A tyrosine near the amino terminus marked one end of the site on the target, a bacterial acetyltransferase of the CysE/LacA/LpxA/NodL family. Variants of a 72-residue minibinder were compared at this site. All structures and outcomes described here were computational predictions, and none was measured in a laboratory.

Target sequence: MGDYCAIAANVDCYNVAPITLQTKVAISQRSFLCTASHDISSVLRPLIYSAIRVESHVWVAAEAMIHPGVTLHEGCVVGARAVVLRDVQPWSIVVGSPATVVGIRKVTDKDLLQVPKGEV

Starting binder sequence: GRLTLFFTRTKDTVDQEATYEDGDKTVTARARAVKEGDKWTAKILSLEPKNVKDVSDFLRFFRRNLRDLISP

Backbone model:
Amino acid sequence: MGDYCAIAANVDCYNVAPITLQTKVAISQRSFLCTASHDISSVLRPLIYSAIRVESHVWVAAEAMIHPGVTLHEGCVVGARAVVLRDVQPWSIVVGSPATVVGIRKVTDKDLLQVPKGEV
Amino acid sequence: GRLTLFFTRTKDTVDQEATYEDGDKTVTARARAVKEGDKWTAKILSLEPKNVKDVSDFLRFFRRNLRDLISP
Repeated sequence: MGDYCAIAANVDCYNVAPITLQTKVAISQRSFLCTASHDISSVLRPLIYSAIRVESHVWVAAEAMIHPGVTLHEGCVVGARAVVLRDVQPWSIVVGSPATVVGIRKVTDKDLLQVPKGEV
Repeated sequence: GRLTLFFTRTKDTVDQEATYEDGDKTVTARARAVKEGDKWTAKILSLEPKNVKDVSDFLRFFRRNLRDLISP
């Protein structure tokens, strides 16, 4: 595991604009990270692209959809099948379509409070 | 340490860059995959700085993540 991130099977990343993942991010199966949309402020609906950023320790559960331009801030949790239209604040838990905050993530990991435990 | 992974993916290309920081060490790798027909071909474009040591875990992750991005 270490400091790296993991993208599970069948995650769809159609992303001409970049997607950035930081330390210990997990993106679960069949989630869709989409960097493209249309500007509806014009009747011609031109295509626009906005980058997605996923900060450290974020967990995106299965079959979620992340809208263009969204930042998933450190430690937040996106529930299964959530549709995220806006930035998610650090350590928040969001669920639903559209996603809304239902709680705050409570962590007990020693990594956030002390050095990593060594192997015996 | 601290990882930043950056990528873009189109139908026929993937560009991937990752930077790993651990203490005074910083290593950056870049790669590009190109699809021709049904076949992907991938290349590591750079590893900076050259001749870095103790990066085998980072490179294993880097190659695996690139493979995951081009494999549904």

In the starting model, the binder's first strand ran alongside the target, making backbone hydrogen bonds to target Asn15, Ile19, Leu21 and Thr23. The tyrosine, target Tyr4, lay against binder Leu3, Tyr20, Phe58 and Phe61. Each step altered the best design so far, called the parent, and was judged against it.

The first step, D57I, replaced an aspartate in the binder's helix that grazed target Tyr4. The prediction for D57I was that binding went sharply down. The variant could not be placed reliably on the target, and so faint an original contact did not explain the size of the loss. Asp57 was retained.

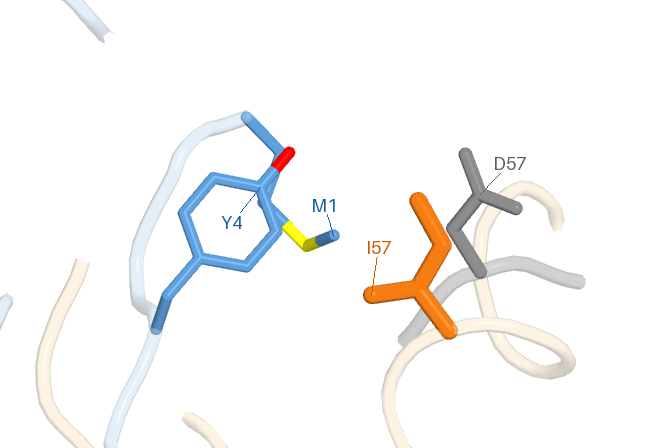
D57I near target Met1 and Tyr4, with the old side chain in gray, the new one in orange and target residues in blue. Only one of the repeated predictions is pictured each time, with dashes for its possible hydrogen bonds; only those that persist from model to model count as bonds in the text.

K11E reversed the charge of a binder loop residue that had no consistent contact with the target. In the K11E variant, predicted recognition of the target was about equal to that of the parent. Glu11 brushed target Tyr14, and binder Leu5 gained contact with target Cys5. The position seemed too peripheral for its charge to matter much, and the parent was kept.

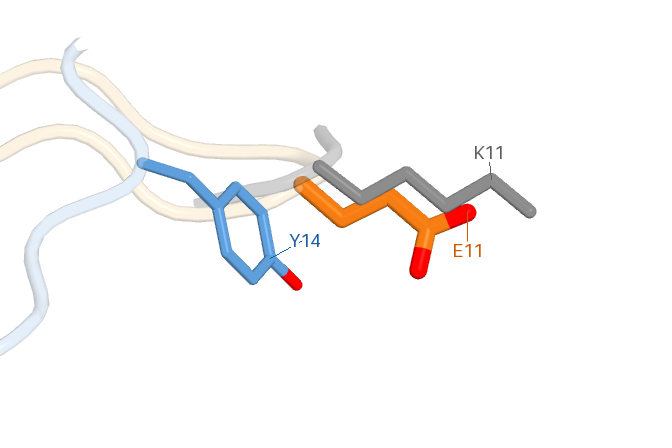
K11E in the binder, beside target Tyr14.

N65A shortened a helix residue of the binder that lightly touched target Ile7. Were the binder to take on N65A, the expected result would be essentially no change in binding. Ala65 made no lasting contact with the target, which suggested that the asparagine's amide was dispensable. The replacement was not carried forward.

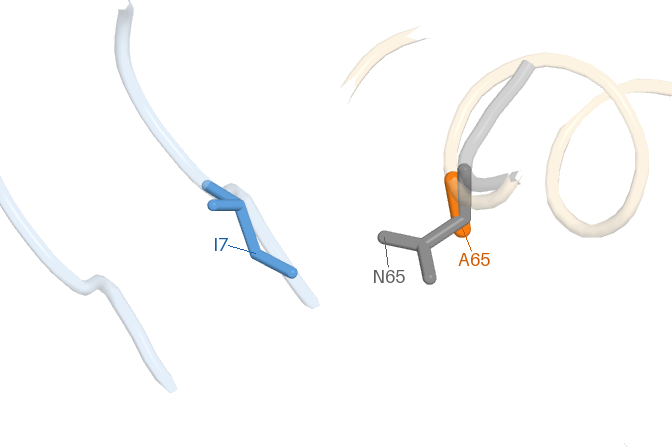
N65A in the binder, beside target Ile7.

Y20D altered the binder's second strand, where Tyr20 hydrogen-bonded to target Asp3 and rested against both Asp3 and Tyr4. This entry was a large predicted regression from the parent, which stayed in place. No dependable bound arrangement emerged. A short carboxylate may have brought negative charge near target Asp3 without reaching far enough to make a compensating contact.

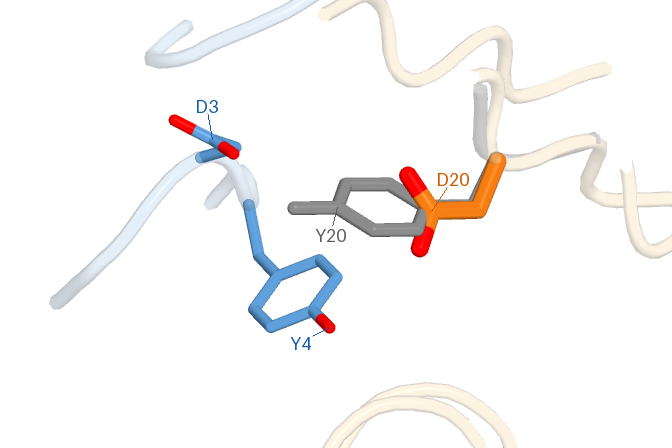
Y20D laid onto the parent's pose, with target Asp3 and Tyr4.

P72N changed the binder's last residue, a loop proline in marginal contact with target Asn10. Following P72N, predicted binding to the target was greatly enhanced. Asn72 settled against target Asn10 and Val11 and hydrogen-bonded to their backbone, while binder Leu5 gained contact with target Cys5. Unlike proline, asparagine has a side chain that can donate and accept hydrogen bonds, and it probably fastened the binder's tail to this target loop. The variant became the parent.

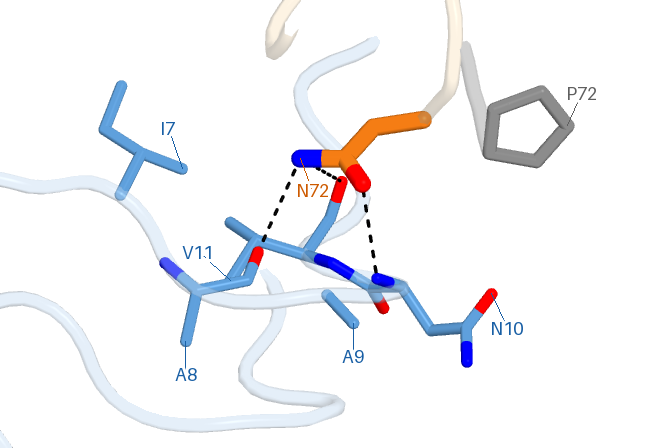
P72N beside the target loop from Ile7 to Val11.

F6T replaced a phenylalanine in the binder's first strand that only skimmed target Ile19 and Thr20. The F6T replacement boosted predicted affinity for the target. Thr6 formed a hydrogen bond to target Thr20. A small, polar side chain that favors strands apparently suited this neighbor better than a large ring with little to rest on. F6T joined P72N in the parent.

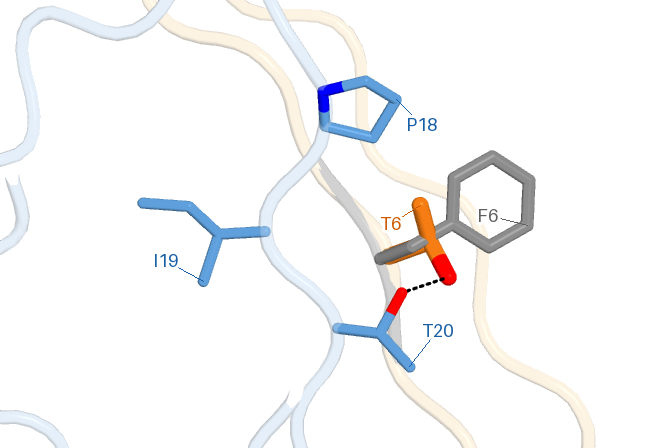
F6T with target Pro18, Ile19 and Thr20.

L3H fell earlier in the same strand, where binder Leu3 lay against target Tyr4 and Cys5 and bonded through its backbone to target Thr23. The computed call for L3H was that binding fell steeply. His3 kept the Tyr4 and Thr23 contacts and hydrogen-bonded to the backbone of target Asp3 and Cys5, but no longer packed against Cys5. Binder Tyr20 also lost its hold on target Asp3, and binder Phe58 its backbone hydrogen bond to target Tyr4. The polar ring seemed to unsettle a hydrophobic cluster, and Leu3 stayed.

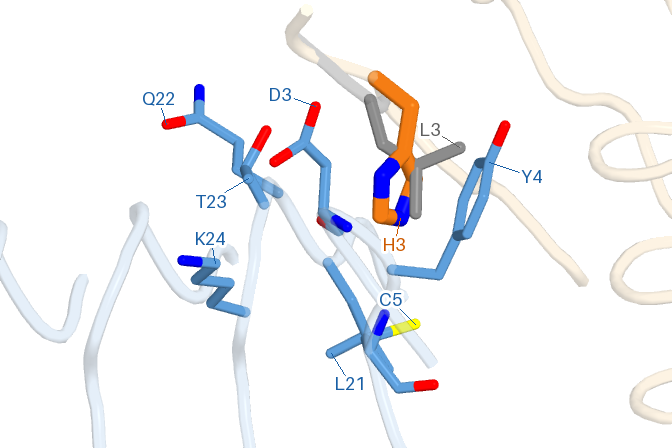
L3H between target residues Asp3 to Cys5 and Leu21 to Lys24.

D57Y returned to the binder's helix aspartate at the edge of target Tyr4. In the D57Y variant, modelled recognition was far poorer than in the parent. Tyr57 made only glancing contact with target Met1 and Tyr4, and the backbone hydrogen bond from binder Phe58 to Tyr4 disappeared. Together with D57I, this suggested that larger, less polar residues disturbed the seating of the helix. The aspartate was kept.

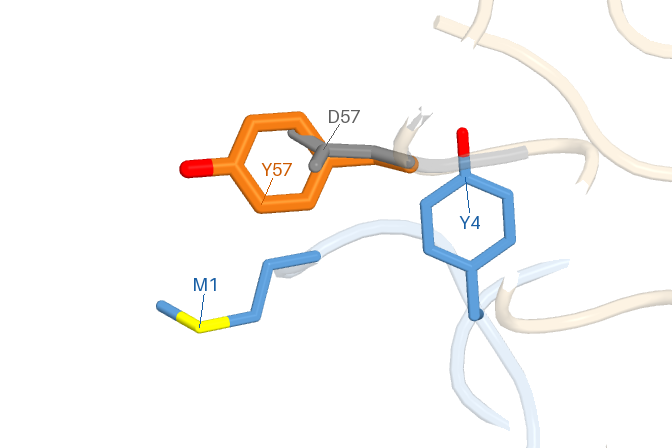
D57Y near target Met1 and Tyr4.

L5R replaced a first-strand leucine of the binder that touched target Cys5 and paired with the backbone of target Leu21. Were the binder to adopt L5R, the predicted result would be a severe loss of binding. The modelling gave no trustworthy complex. A long, charged side chain was probably ill suited to these nonpolar neighbors, and the parent was unchanged.

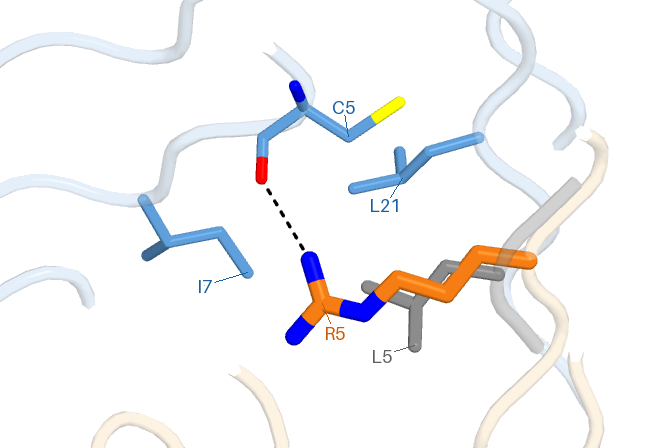
L5R among target Cys5, Ile7 and Leu21.

N65G removed the side chain of binder Asn65, which had slight contact with target Ile7. The variant registered as a large computed regression from the parent and was set aside. Its position on the target was uncertain. Because alanine had been tolerated here, loss of the amide was an unlikely cause; more plausibly, the flexibility of glycine weakened the helix.

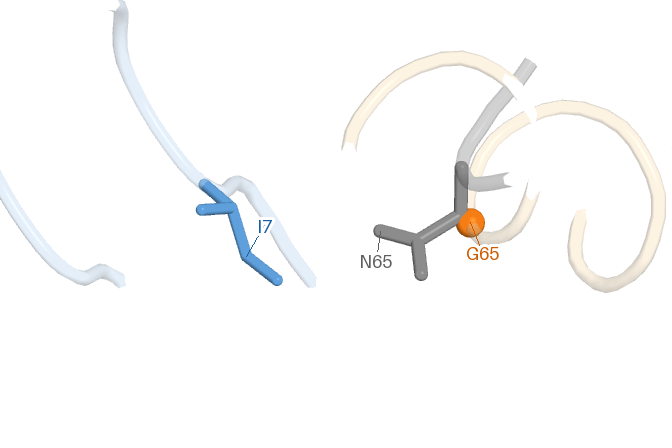
N65G in the binder, beside target Ile7.

N72M exchanged the binder's terminal asparagine, which in the parent's model hydrogen-bonded to the backbone of target Ala8, Asn10 and Val11 and lay against Asn10 and Val11. Following N72M, predicted binding was reduced. Met72 rested on target Val11 and Cys13 without those hydrogen bonds, and binder Leu5 lost contact with target Cys5. Nonpolar contact appeared to be an incomplete substitute for bonding to the loop's backbone, and Asn72 remained.

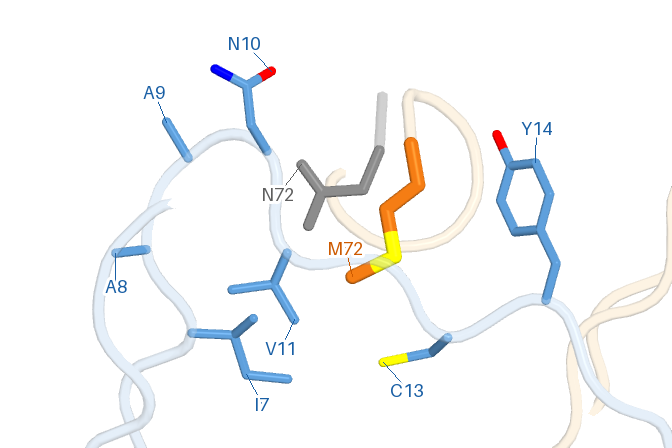
N72M with target Ile7 to Val11, Cys13 and Tyr14.

Y20E revisited the binder tyrosine that hydrogen-bonded to target Asp3 and leaned on Asp3 and Tyr4. The Y20E replacement left predicted affinity about where it had been. Glu20 gave up Asp3 but both touched and hydrogen-bonded to target Tyr4. Glutamate is one methylene longer than aspartate, so reach, more than charge alone, probably accounted for the difference from Y20D. The parent kept Tyr20.

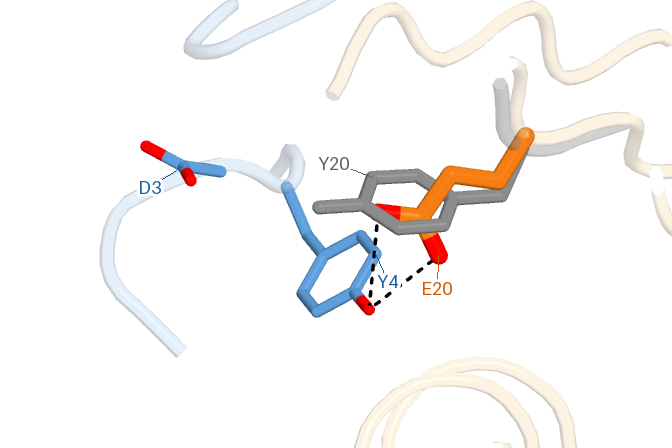
Y20E with target Asp3 and Tyr4.

R2H+T4I combined replacements in the binder's first strand, where Arg2 grazed target Thr23 and Thr4 grazed target Thr20, Leu21 and Gln22. The prediction for R2H+T4I was that binding went up. His2 still only brushed Thr23, as Ile4 did Thr20 and Leu21. The contacts did not explain the gain, and neither replacement could be credited alone. Both passed into the parent.

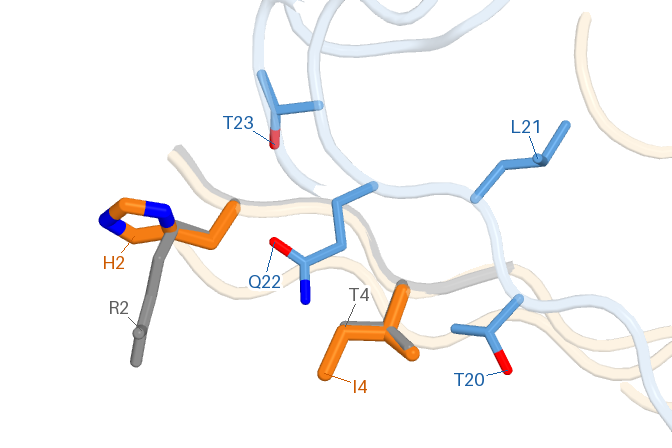
R2H+T4I alongside target Thr20 to Thr23.

I4T+D68N restored threonine in place of binder Ile4, which lightly met target Thr20 and Leu21, and neutralized a helix aspartate that skimmed target Ile7. In this variant, predicted recognition was poorer than in the parent. Thr4 made the same faint contacts and Asn68 hydrogen-bonded to the backbone of target Ile7, but binder Leu5 no longer packed against target Leu21. That loss may have outweighed the new bond, although the effects of the replacements could not be separated. Neither was kept.

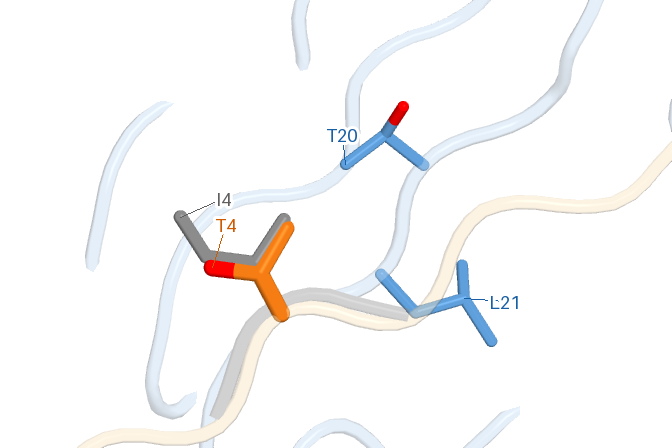
I4T beside target Thr20 and Leu21.

T10W+F58Y changed a binder loop threonine in slight contact with target Tyr14 and Val16, along with the helix phenylalanine that lay against target Tyr4 and made a backbone hydrogen bond to it. Were the binder to take on both, the expected result would be a large loss of binding. No reliable complex was obtained. Either the bulky indole or the added hydroxyl could have crowded the interface, and the parent was retained.

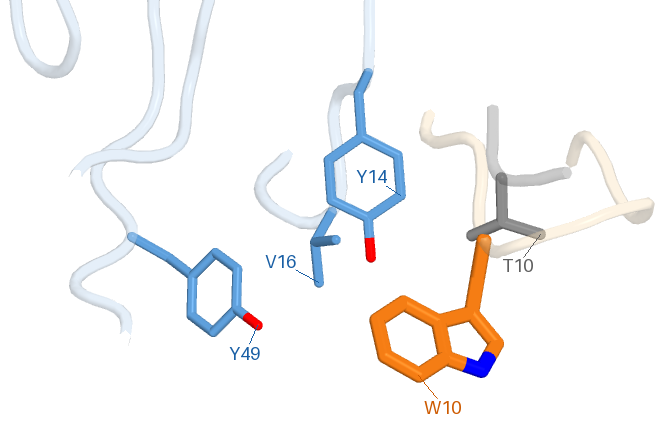
T10W with target Tyr14, Val16 and Tyr49.

F7I replaced the binder's first-strand phenylalanine, which nestled among target Ile7, Cys13, Asn15, Ile19 and Leu21. This entry was a steep predicted regression from the parent. The new isoleucine preserved the backbone hydrogen bonds to target Asn15 and Ile19 but none of the packing. Binder Thr8 also lost its packing against target Pro18, as did binder Asn72 against target Val11. The smaller, branched side chain presumably could not fill the space occupied by the ring, and Phe7 stayed.

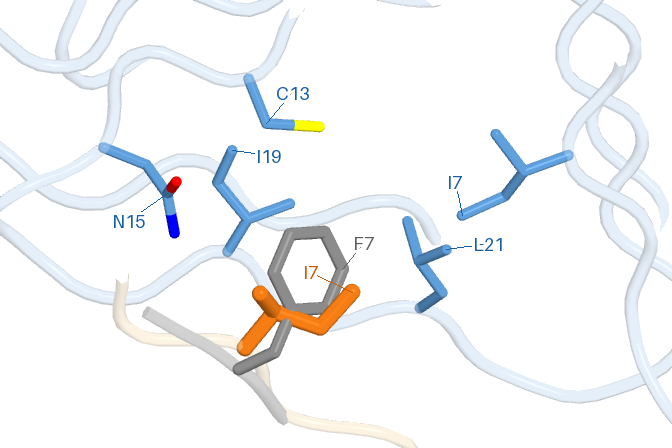
Binder replacement F7I among target Ile7, Cys13, Asn15, Ile19 and Leu21.

T8L altered the next residue of the binder strand, a threonine resting on target Pro18. Following T8L, computed binding was reduced. Leu8 lay against target Asn15, Val16 and Ala17 instead. The broader contact apparently did not make up for leaving Pro18, or perhaps for losing threonine's preference for strands. Thr8 was kept.

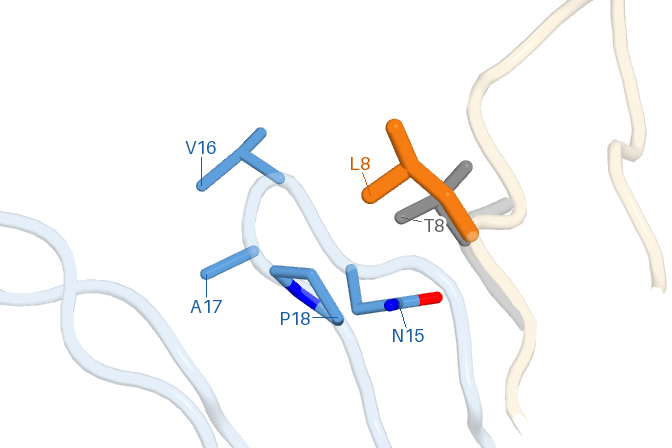
T8L beside the target loop from Asn15 to Pro18.

L5K replaced binder Leu5, which in this parent touched target Cys5 and Leu21 and paired with the Leu21 backbone. The L5K replacement severely compromised predicted affinity and was not adopted. As with arginine, the binder found no well-defined position on the target, supporting the inference that this nonpolar patch accommodated a long, positively charged side chain poorly.

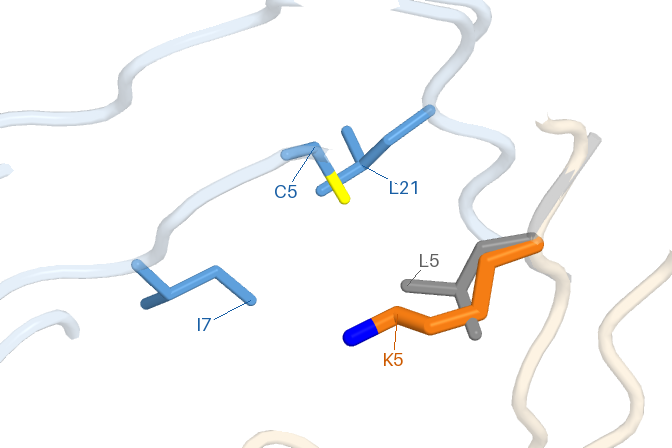
L5K laid onto the parent's pose, with target Cys5, Ile7 and Leu21.

F61M exchanged a phenylalanine of the binder's helix that covered target Tyr4 and Cys5. The computed call for F61M was that binding dropped sharply. Met61 reached only Tyr4, binder Leu5 lost its packing against target Leu21, and binder Phe58 lost its backbone hydrogen bond to target Tyr4. The rigid ring probably braced neighboring contacts in a way that flexible methionine could not. Phe61 was retained.

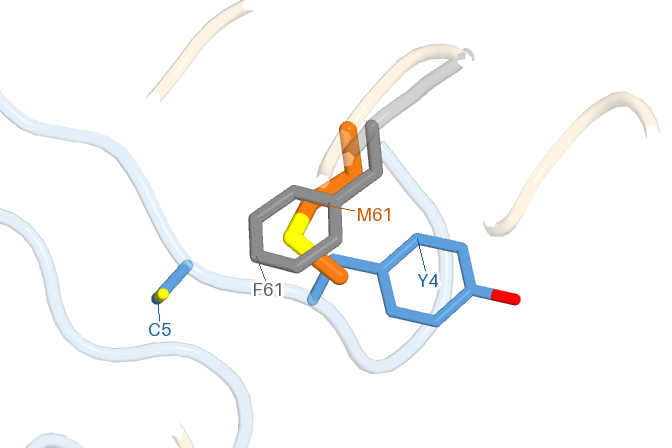
F61M with target Tyr4 and Cys5.

The best design overall carried R2H+T4I+F6T+P72N. It was predicted to bind far better than the starting binder, and its interface was modelled with confidence.

Final binder sequence: GHLILTFTRTKDTVDQEATYEDGDKTVTARARAVKEGDKWTAKILSLEPKNVKDVSDFLRFFRRNLRDLISN

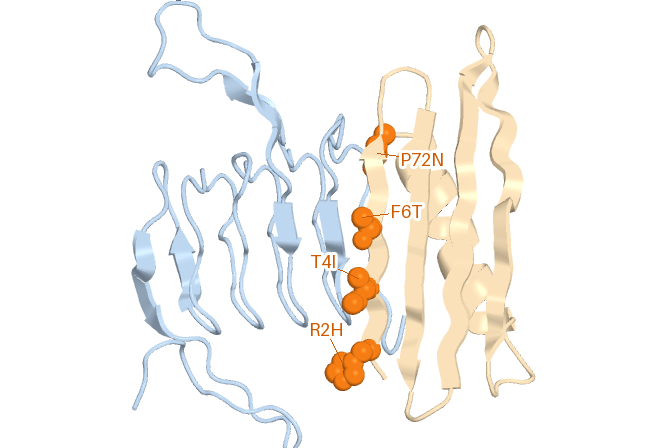
The whole final complex, with the target in pale blue, the binder in pale orange and the side chains that differ from the start as orange spheres.

Taken together, the predictions favored a binder whose first strand paired with the target backbone through Leu3, Leu5, Phe7 and Arg9 and offered well-fitted nonpolar side chains. On the binder, that meant an aromatic ring at position 7 for the patch around target Ile7, Cys13 and Ile19, leucine at position 5 for target Cys5 and Leu21, and Leu3, Phe58 and Phe61 around target Tyr4. Binder position 20 appeared to need enough length to reach Tyr4, which tyrosine or glutamate supplied. Polar side chains were favored at binder Thr6, opposite target Thr20, and especially at binder Asn72, against the backbone of target Asn10 and Val11. The models also preferred the binder's Thr8 and Asp57, and His2 and Ile4 as a pair, for less clear reasons.

The predictions argued against positive charge at binder position 5, histidine at 3, loss of the ring at 7 or 61, aspartate at 20, bulky hydrophobic residues at 57 and glycine at 65, as well as T10W+F58Y. Leucine at 8, methionine at 72 and I4T+D68N carried smaller penalties. New hydrogen bonds were favored chiefly where they left the existing packing intact.